# Mutating a minibinder against an Aureimonas phyllosphaerae restriction endonuclease

An arginine on a β-strand stood out at this site on the Aureimonas phyllosphaerae restriction endonuclease. It offered a binder a positive charge to pair with, a long side chain to lean against and a backbone available for hydrogen bonding. All structures and binding effects described here were predicted by computer, and none was measured at the bench.

Target sequence: MPSDLNLNLDRVTAALRSRRMPVDTEARLQAEIGAVLADMGIPVTAEYRLDQRNRIDFFADGIGIEAKIGGGRLSVWRQLERYAAFPSITALVLVGTVAVPSSISTCGGKPFRHVSVGAGWL

Starting 88-residue minibinder: DIARLIEQIQGLKLTLSDLIDKARAYKAGKSGMDPAEARRYFRRNFRYGRAGLNHLQRKLEKANPSEADRAEIEAAMAKLDELAALIQ

The predicted pose of the binder on its target:
Amino acid sequence: MPSDLNLNLDRVTAALRSRRMPVDTEARLQAEIGAVLADMGIPVTAEYRLDQRNRIDFFADGIGIEAKIGGGRLSVWRQLERYAAFPSITALVLVGTVAVPSSISTCGGKPFRHVSVGAGWL
Amino acid sequence: DIARLIEQIQGLKLTLSDLIDKARAYKAGKSGMDPAEARRYFRRNFRYGRAGLNHLQRKLEKANPSEADRAEIEAAMAKLDELAALIQ
């Protein structure tokens, strides 16, 4: 239901935002995301198959999580829209360095959250 | 929603099948992973798969599926149990 989905989506998003993430490779970013999710009470599956041809980095109770370092914004967005079309996906989270306007909160009609990561320290 | 749960079961089946294929490739010397890396990777991802199965079972127990949907769920869970037994 919408309230339960929003609660878990908010919990996942907050947990990911609270962690300083490595940005040198996608593999290292994925490992840190997995570590964050492992401490949560929500079951998580890595390298989850949406079908024979589509795989998302993490899946947690309807929430798809994709890690992306680099790449074109349009290309990444089209990938996420493709994932949003799967009935298994109820919400999406993008974690990475790709810029997404802060006003964007849906993808393919489903809730979307962006967790911006980077080497921003001073 | 029973239809969404059934789709998630199919996705987990595919995910576990991939994982088992990777484990078999590693044992056959075809993957190139070093043993410590392989042990951590497979232990972690089999644990993820088992947690996902347990979660789906709990949600299905709370649902009141039709007899036809129950049969479909049972068939899917039998396949998951078969795959999960390979990770013991």
């Amino acid at each position: 239901m919408p309230s339960d989905l929003n609660l878990n989506l908010d919990r996942v998003t907050a947990a990911l935002r609270s962690r300083r993430m490595p940005v040198d490779t996608e593999a290292r970013l994925q490992a840190e995301i997995g570590a964050v999710l492992a401490d949560m009470g929500i079951p998580v599956t890595a390298e989850y198959r949406l079908d024979q041809r589509n795989r998302i980095d993490f899946f947690a109770d309807g929430i798809g999580i994709e890690a992306k370092i680099g790449g074109g914004r349009l290309s990444v967005w089209r990938q996420l829209e493709r994932y949003a079309a799967f009935p298994s996906i109820t919400a999406l989270v993008l974690v990475g360095t790709v810029a997404v306007p802060s006003s964007i909160s849906t993808c393919g009609g489903k809730p979307f959250r962006h967790v911006s990561v980077g080497a921003g320290w001073l | 929603d029973i239809a969404r749960l059934i789709e998630q079961i199919q996705g987990l089946k595919l995910t576990l099948s991939d994982l088992i294929d990777k484990a078999r490739a590693y044992k056959a010397g075809k993957s190139g992973m070093d043993p410590a890396e392989a042990r951590r990777y497979f232990r972690r991802n089999f644990r993820y798969g088992r947690a996902g199965l347990n979660h789906l079972q709990r949600k299905l127990e709370k649902a009141n599926p039709s007899e036809a949907d129950r049969a479909e769920i049972e068939a899917a869970m039998a396949k998951l149990d078969e795959l999960a037994a390979l990770i013991q």

That arginine was target R49. The binder's first helix ran past it and reached the target loop from P87 to T90, while the second helix covered target P43, V44 and D61. Each design was made from, and compared with, the best one so far, which I call the parent. Mutations always refer to the binder, and target residues are labelled as such, since both chains have a Y48.

## Design 1: R4→Q + Y48→H + K59→L

Predicted affinity for R4→Q + Y48→H + K59→L came back sharply down. In the parent, R4 hydrogen-bonded to the backbone of target P87, binder Y48 rested on target V44 and A46, and K59 formed a salt bridge with target D61. Leucine cannot keep that bridge and histidine offers less nonpolar surface, but the variant had no reliable placement, so the cause stayed open.

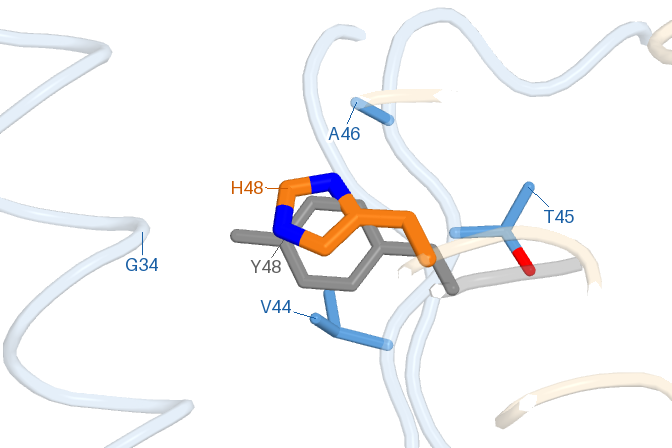
Y48→H near target V44 and A46, with the old side chain gray, the new one orange and target residues blue. Here and below, any dashes link polar atoms that lie close in one sampled model; a bond that most other predictions lack is treated as absent in the text.

## Design 2: R4→Y + E7→D + T15→D

When introduced into this binder, R4→Y + E7→D + T15→D severely impaired predicted binding. R4 and E7 had met target P87, while T15 had nestled against target T45 and Y48 and hydrogen-bonded to the backbone of target R49. No trustworthy complex emerged, perhaps because a charged aspartate is costly to strip of water in so snug a spot.

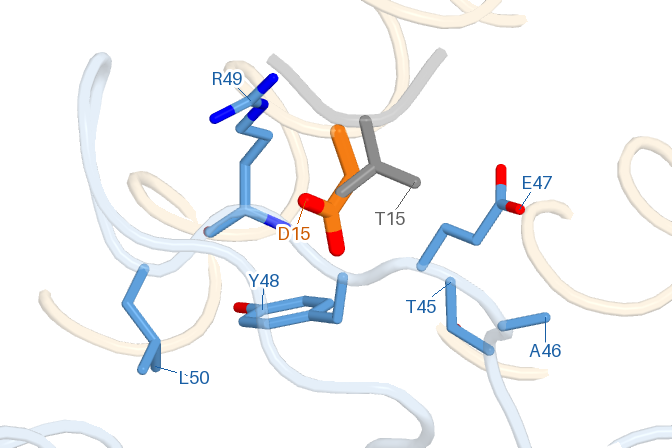
T15→D overlaid on the parent's pose, beside target T45, Y48 and R49.

## Design 3: L12→V + L14→Y + Y48→R

There was reason to expect much weaker binding from L12→V + L14→Y + Y48→R. L12 had only grazed the target, whereas L14 lay against target R49 and D51. A bulky ring there, or a charge replacing the tyrosine over target V44, could explain why the variant could not be placed with confidence.

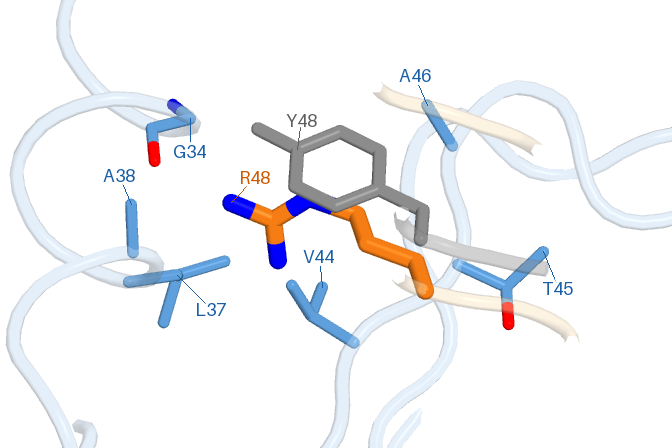
Y48→R overlaid on the parent's pose, near target A38, V44 and A46.

## Design 4: L12→S + K59→N

In the calculations, L12→S + K59→N appeared to compromise binding badly, leaving no dependable pose. Asparagine lacks the charge and reach that K59 used to pair with target D61. L12 had merely brushed target T45 and Y48, so any harm from serine may have come through the binder's own packing.

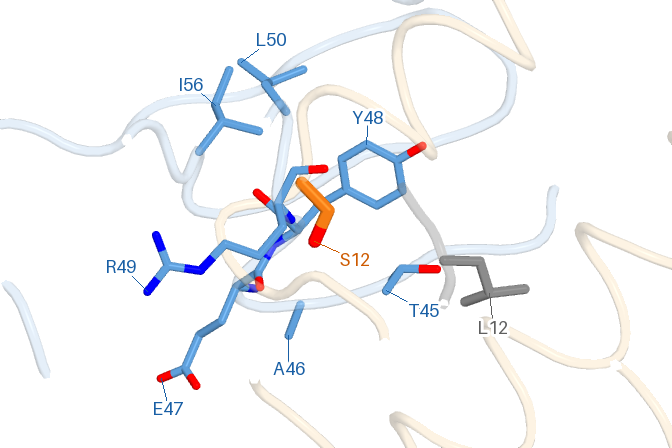
L12→S overlaid on the parent's pose, with target T45, Y48 and their neighbors.

## Design 5: R4→E + T15→N

With R4→E + T15→N, the binder was predicted to hold the target far less strongly. Glutamate reversed the charge beside target P87 and T90, and cannot donate a hydrogen bond as arginine does. Asparagine stayed polar but lacked threonine's methyl group and compact branch. Either might have mattered, as the new arrangement was too uncertain to read.

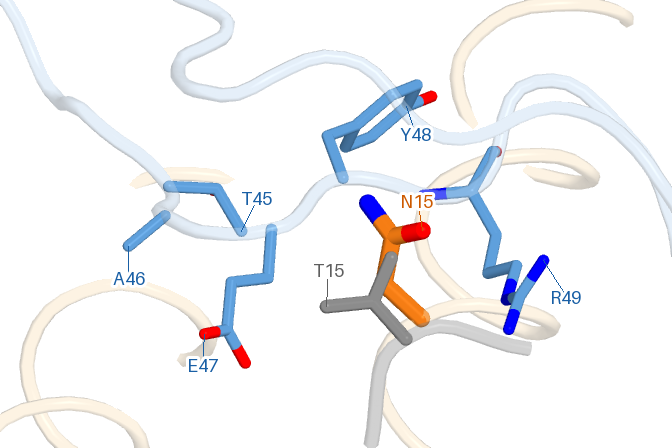
T15→N overlaid on the parent's pose, along target T45 through R49.

## Design 6: Q8→I + G11→Y + A51→Y

The affinity prediction for Q8→I + G11→Y + A51→Y was down by a wide margin. Q8 had fitted against target F59 and S88 and shared a backbone hydrogen bond with target Y48. G11 had skimmed target Y48 and R49, and A51 target P43. No convincing pose remained, and I suspect large rings crowded those close approaches.

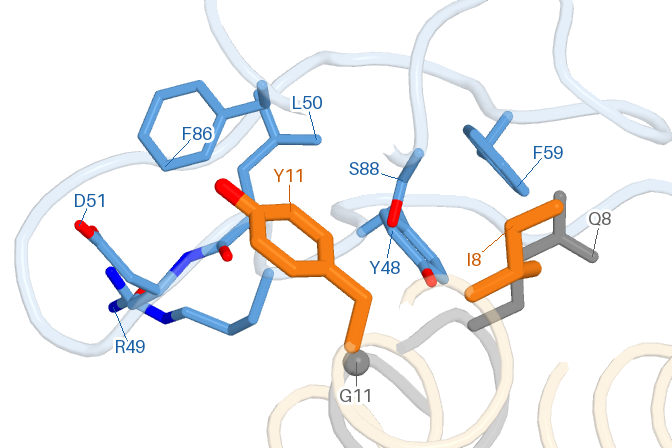
Q8→I and G11→Y overlaid on the parent's pose, among target Y48, R49, F59 and S88.

## Design 7: G11→P + Y41→F + Y48→N

Introducing G11→P + Y41→F + Y48→N greatly weakened modelled binding and left the pose unresolved. Proline tends to disrupt a helix, phenylalanine lacks the hydroxyl that let Y41 bond to target E47, and asparagine is a poor cover for target V44 and A46. All three were plausible contributors.

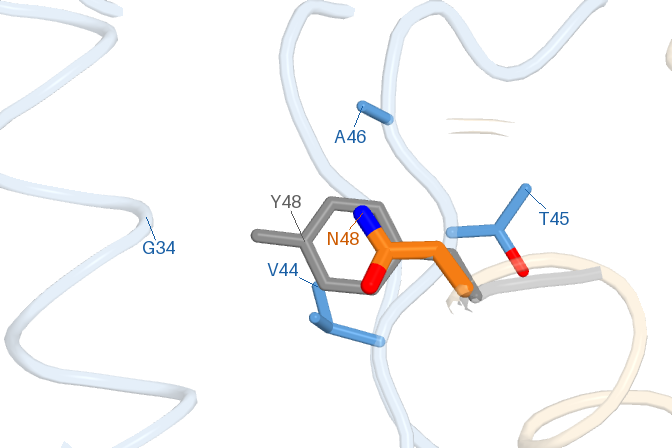
Y48→N beside target G34, V44, T45 and A46.

## Design 8: R4→D + H55→Y

The prediction gave reason to expect far weaker binding with R4→D + H55→Y. H55 had touched target P43 and D61 and hydrogen-bonded to the latter, a geometry the longer tyrosine might not reproduce. Aspartate probably could not replace R4's bond to the target P87 backbone either. There was no reliable structure in which to check.

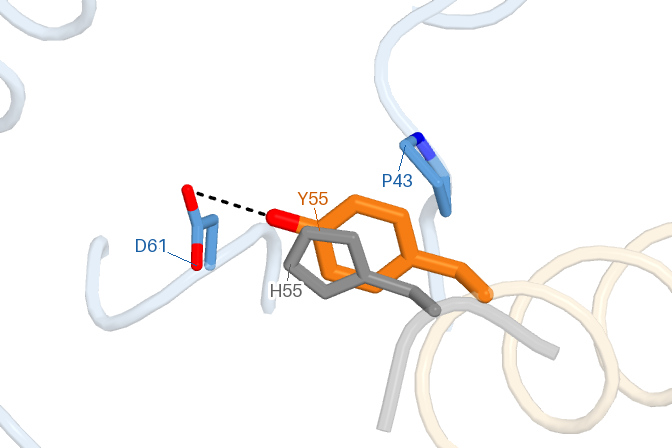
H55→Y with target P43 and D61.

## Design 9: L14→P + T15→D

By the computed result, L14→P + T15→D appeared to damage binding heavily, and no clear pose survived. Both original residues had engaged target R49, L14 by packing and T15 by a hydrogen bond. A mid-helix proline next to a new charge may have disturbed that whole stretch.

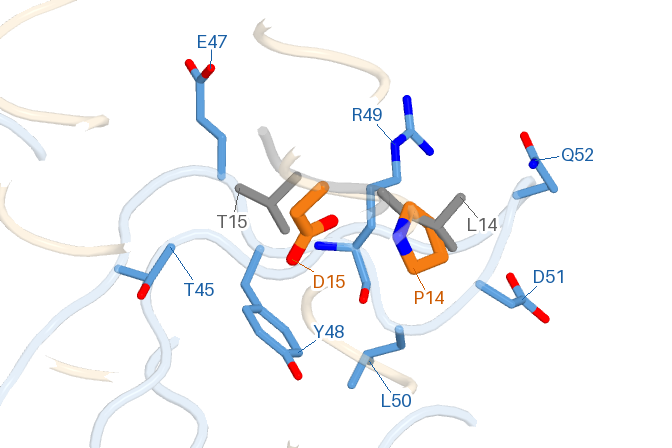
L14→P and T15→D overlaid on the parent's pose, near target Y48, R49 and D51.

## Design 10: Q8→E + G11→S + T15→N

Once given Q8→E + G11→S + T15→N, the binder was expected to bind much less strongly. These mutations look mild, but all three positions had bordered target Y48, where small changes of shape and charge could add up. The pose was again uncertain, and the starting design remained the parent.

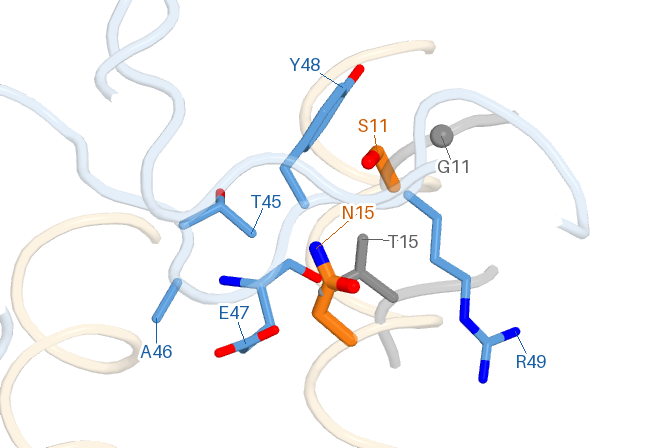
G11→S and T15→N alongside target T45, Y48 and R49.

## Design 11: R4→Q + G32→D + Y41→R

For R4→Q + G32→D + Y41→R, predicted affinity was up, and this became the parent. Q4 kept the hydrogen bond to the target P87 backbone while giving up contact with target T90, suggesting that position 4 did not need a charge. R41 lost tyrosine's bond to target E47, and loop position 32 had no lasting target contact in either form. The contacts did not explain the gain.

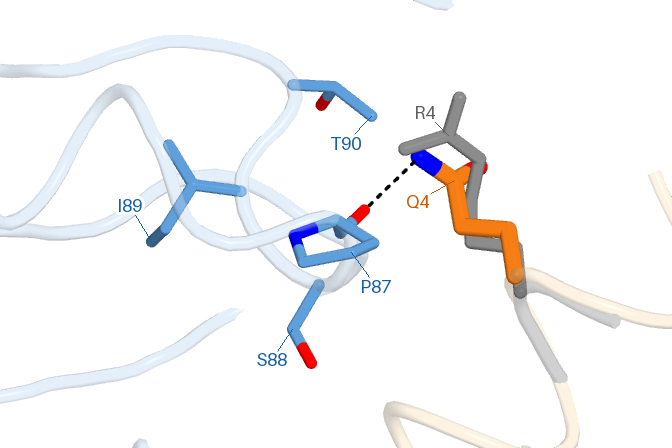
R4→Q against the target loop from P87 to T90.

## Design 12: E7→Q + L14→N + K59→A

Placed in the new parent, E7→Q + L14→N + K59→A strongly impaired predicted binding. Q7 only brushed target Y48, P87 and S88. N14 kept target R49 but lost target D51, and A59 gave up the salt bridge to target D61. Binder D18 also stopped packing against target R49. A new bridge from R41 to target E47 apparently could not compensate.

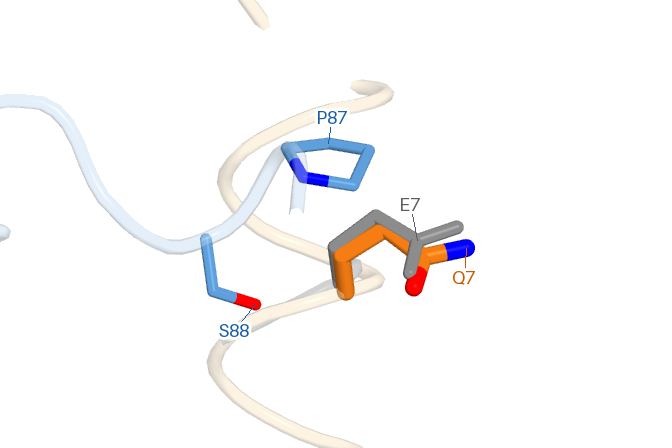
E7→Q near target P87 and S88.

## Design 13: K62→A + N64→G

There were grounds to expect stronger binding from K62→A + N64→G, and both were carried forward. Neither position made persistent contact with the target, before or after. Alanine may have favored helix 2 and glycine eased the following loop, though that is only an inference.

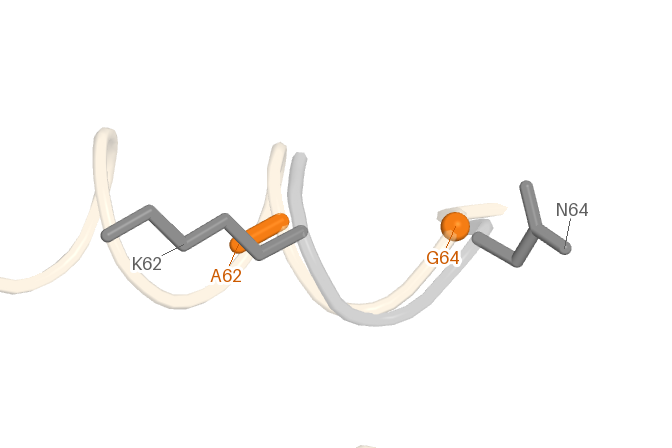
K62→A and N64→G, with no target residue close enough to draw.

## Design 14: Q4→L + K22→Y + G52→V

As modelled, Q4→L + K22→Y + G52→V appeared to compromise binding severely, with no credible pose. Leucine's side chain cannot hydrogen-bond to target P87. Tyrosine removed a like charge near target R55, but also K22's means of forming a salt bridge with target E47. Valine, branched and a modest helix former, may have fitted poorly beside target P43 and T45.

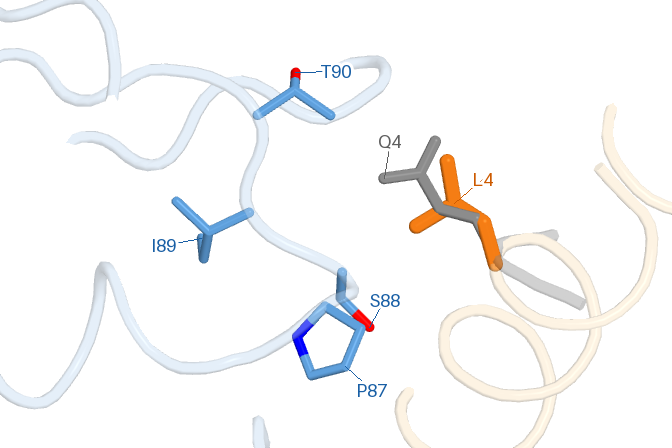
Q4→L beside target P87, S88, I89 and T90.

## Design 15: D18→G + Y48→Q + G49→A

Carrying D18→G + Y48→Q + G49→A, the binder was predicted to bind far more weakly. G18 lost both the packing and the salt bridge with target R49. Binder Y48 had covered target G34, V44 and A46 and bonded to the target G34 backbone, whereas Q48 made only glancing contact. A49 lost glycine's light touch on target V44 and T45. Loosening both helices at once probably explained the drop.

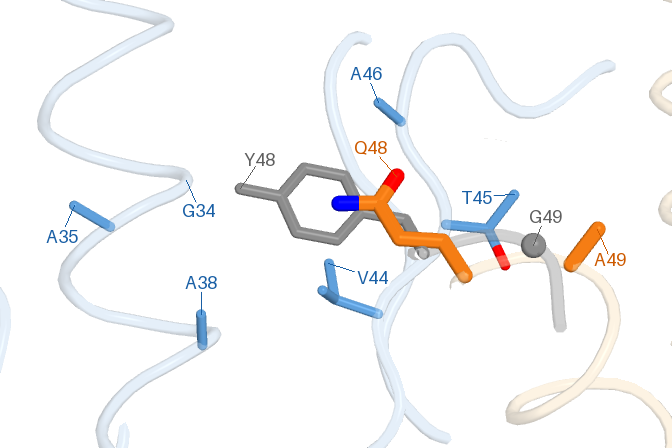
Y48→Q and G49→A near target G34, V44, T45 and A46.

## Design 16: E7→A + L19→F + G52→A

The computed affinity of E7→A + L19→F + G52→A came back up, making it the parent. A7 settled against target P87 and S88, which glutamate had only skimmed, and F19 reached target T45 where leucine had no stable contact. A52 stayed in light contact with target P43 and T45. Elsewhere, Q4 gained packing on target T90 and L12 lost it on target T45. A better nonpolar fit seemed likely, though no mutation was tested alone.

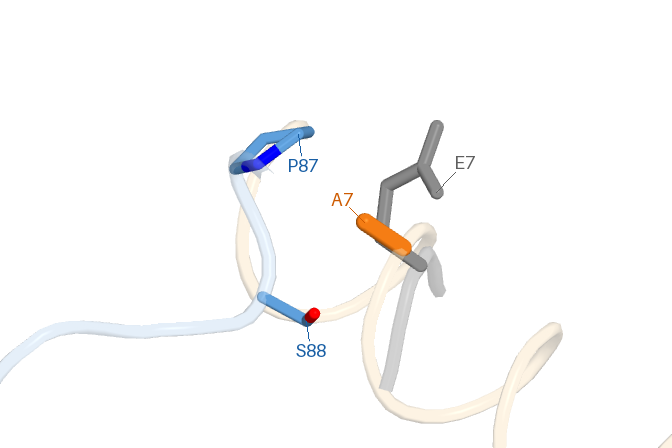
E7→A next to target P87 and S88.

## Design 17: D18→N + F19→Q + A51→S

When added to that parent, D18→N + F19→Q + A51→S impaired predicted binding. Neutral N18 lost the salt bridge and hardly reached target R49, while Q19 left target T45 and just grazed target A46. S51 stayed marginal at target P43. The losses at 18 and 19 probably outweighed a new bridge between R41 and target E47.

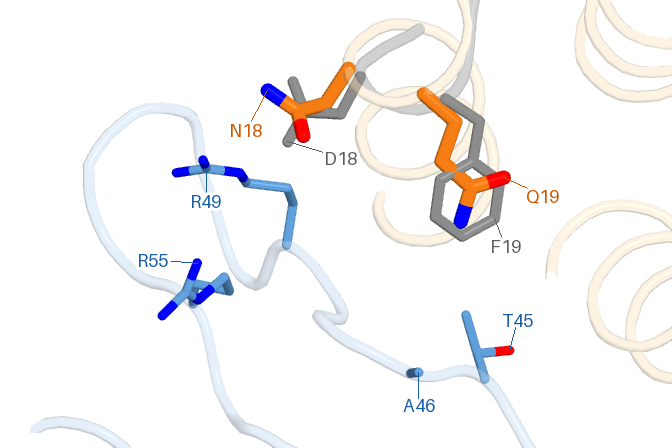
D18→N and F19→Q with target T45, A46, R49 and R55.

## Design 18: I20→V + Y48→L + D69→Q

I20→V + Y48→L + D69→Q was expected to make binding neither appreciably stronger nor weaker, so the parent stayed. Positions 20 and 69 had no consistent target contact, and L48 touched target V44 more lightly than tyrosine had. Histidine, arginine, asparagine and glutamine at 48 had all accompanied large losses, so nonpolar character may have mattered more than the ring.

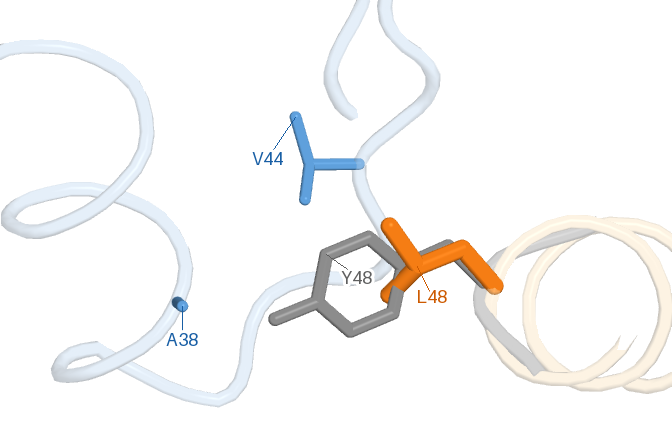
Y48→L near target A38 and V44.

## The resulting binder

Design 16 was the best overall, with far better predicted binding than the start and a confidently modelled interface. It carried R4→Q + E7→A + L19→F + G32→D + Y41→R + G52→A + K62→A + N64→G.

Final sequence: DIAQLIAQIQGLKLTLSDFIDKARAYKAGKSDMDPAEARRRFRRNFRYGRAALNHLQRKLEAAGPSEADRAEIEAAMAKLDELAALIQ

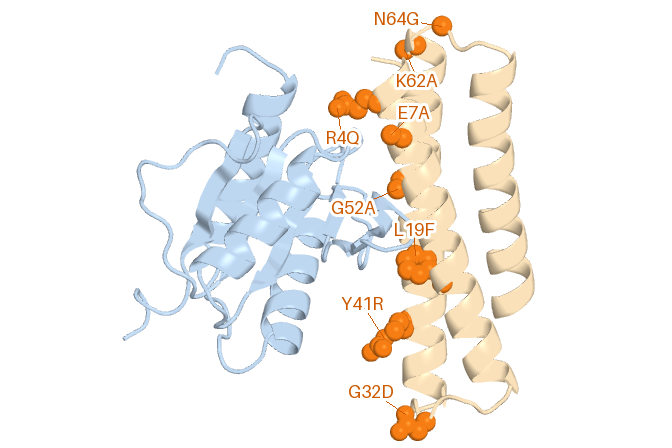
The whole final complex, with the target pale blue, the binder pale orange and side chains that differ from the start as orange spheres.

## What this target wants from a binder

The predictions favored a first helix fitted closely around target R49, with an acid at binder position 18 for the salt bridge, leucine at 14 for packing and threonine at 15 for the backbone hydrogen bond. Nearby, phenylalanine at 19 covered target T45. Toward the target P87 loop, they favored a hydrogen-bond donor at 4, a small nonpolar residue at 7 and glutamine at 8, which linked target Y48, F59 and S88.

On the second helix, they favored tyrosine or leucine at 48 over target V44, with H55 and K59 both engaging target D61. Contact with target E47 looked less important, since it was not among the final design's main interactions.

Most mutations were seen only in particular combinations and none alone, so individual blame remains tentative. Still, the predictions argued against aspartate or asparagine at 15, removing the charge at 18 or 59, strongly polar replacements at 48, prolines within helix 1, and bulky side chains at 11, 51 or 52.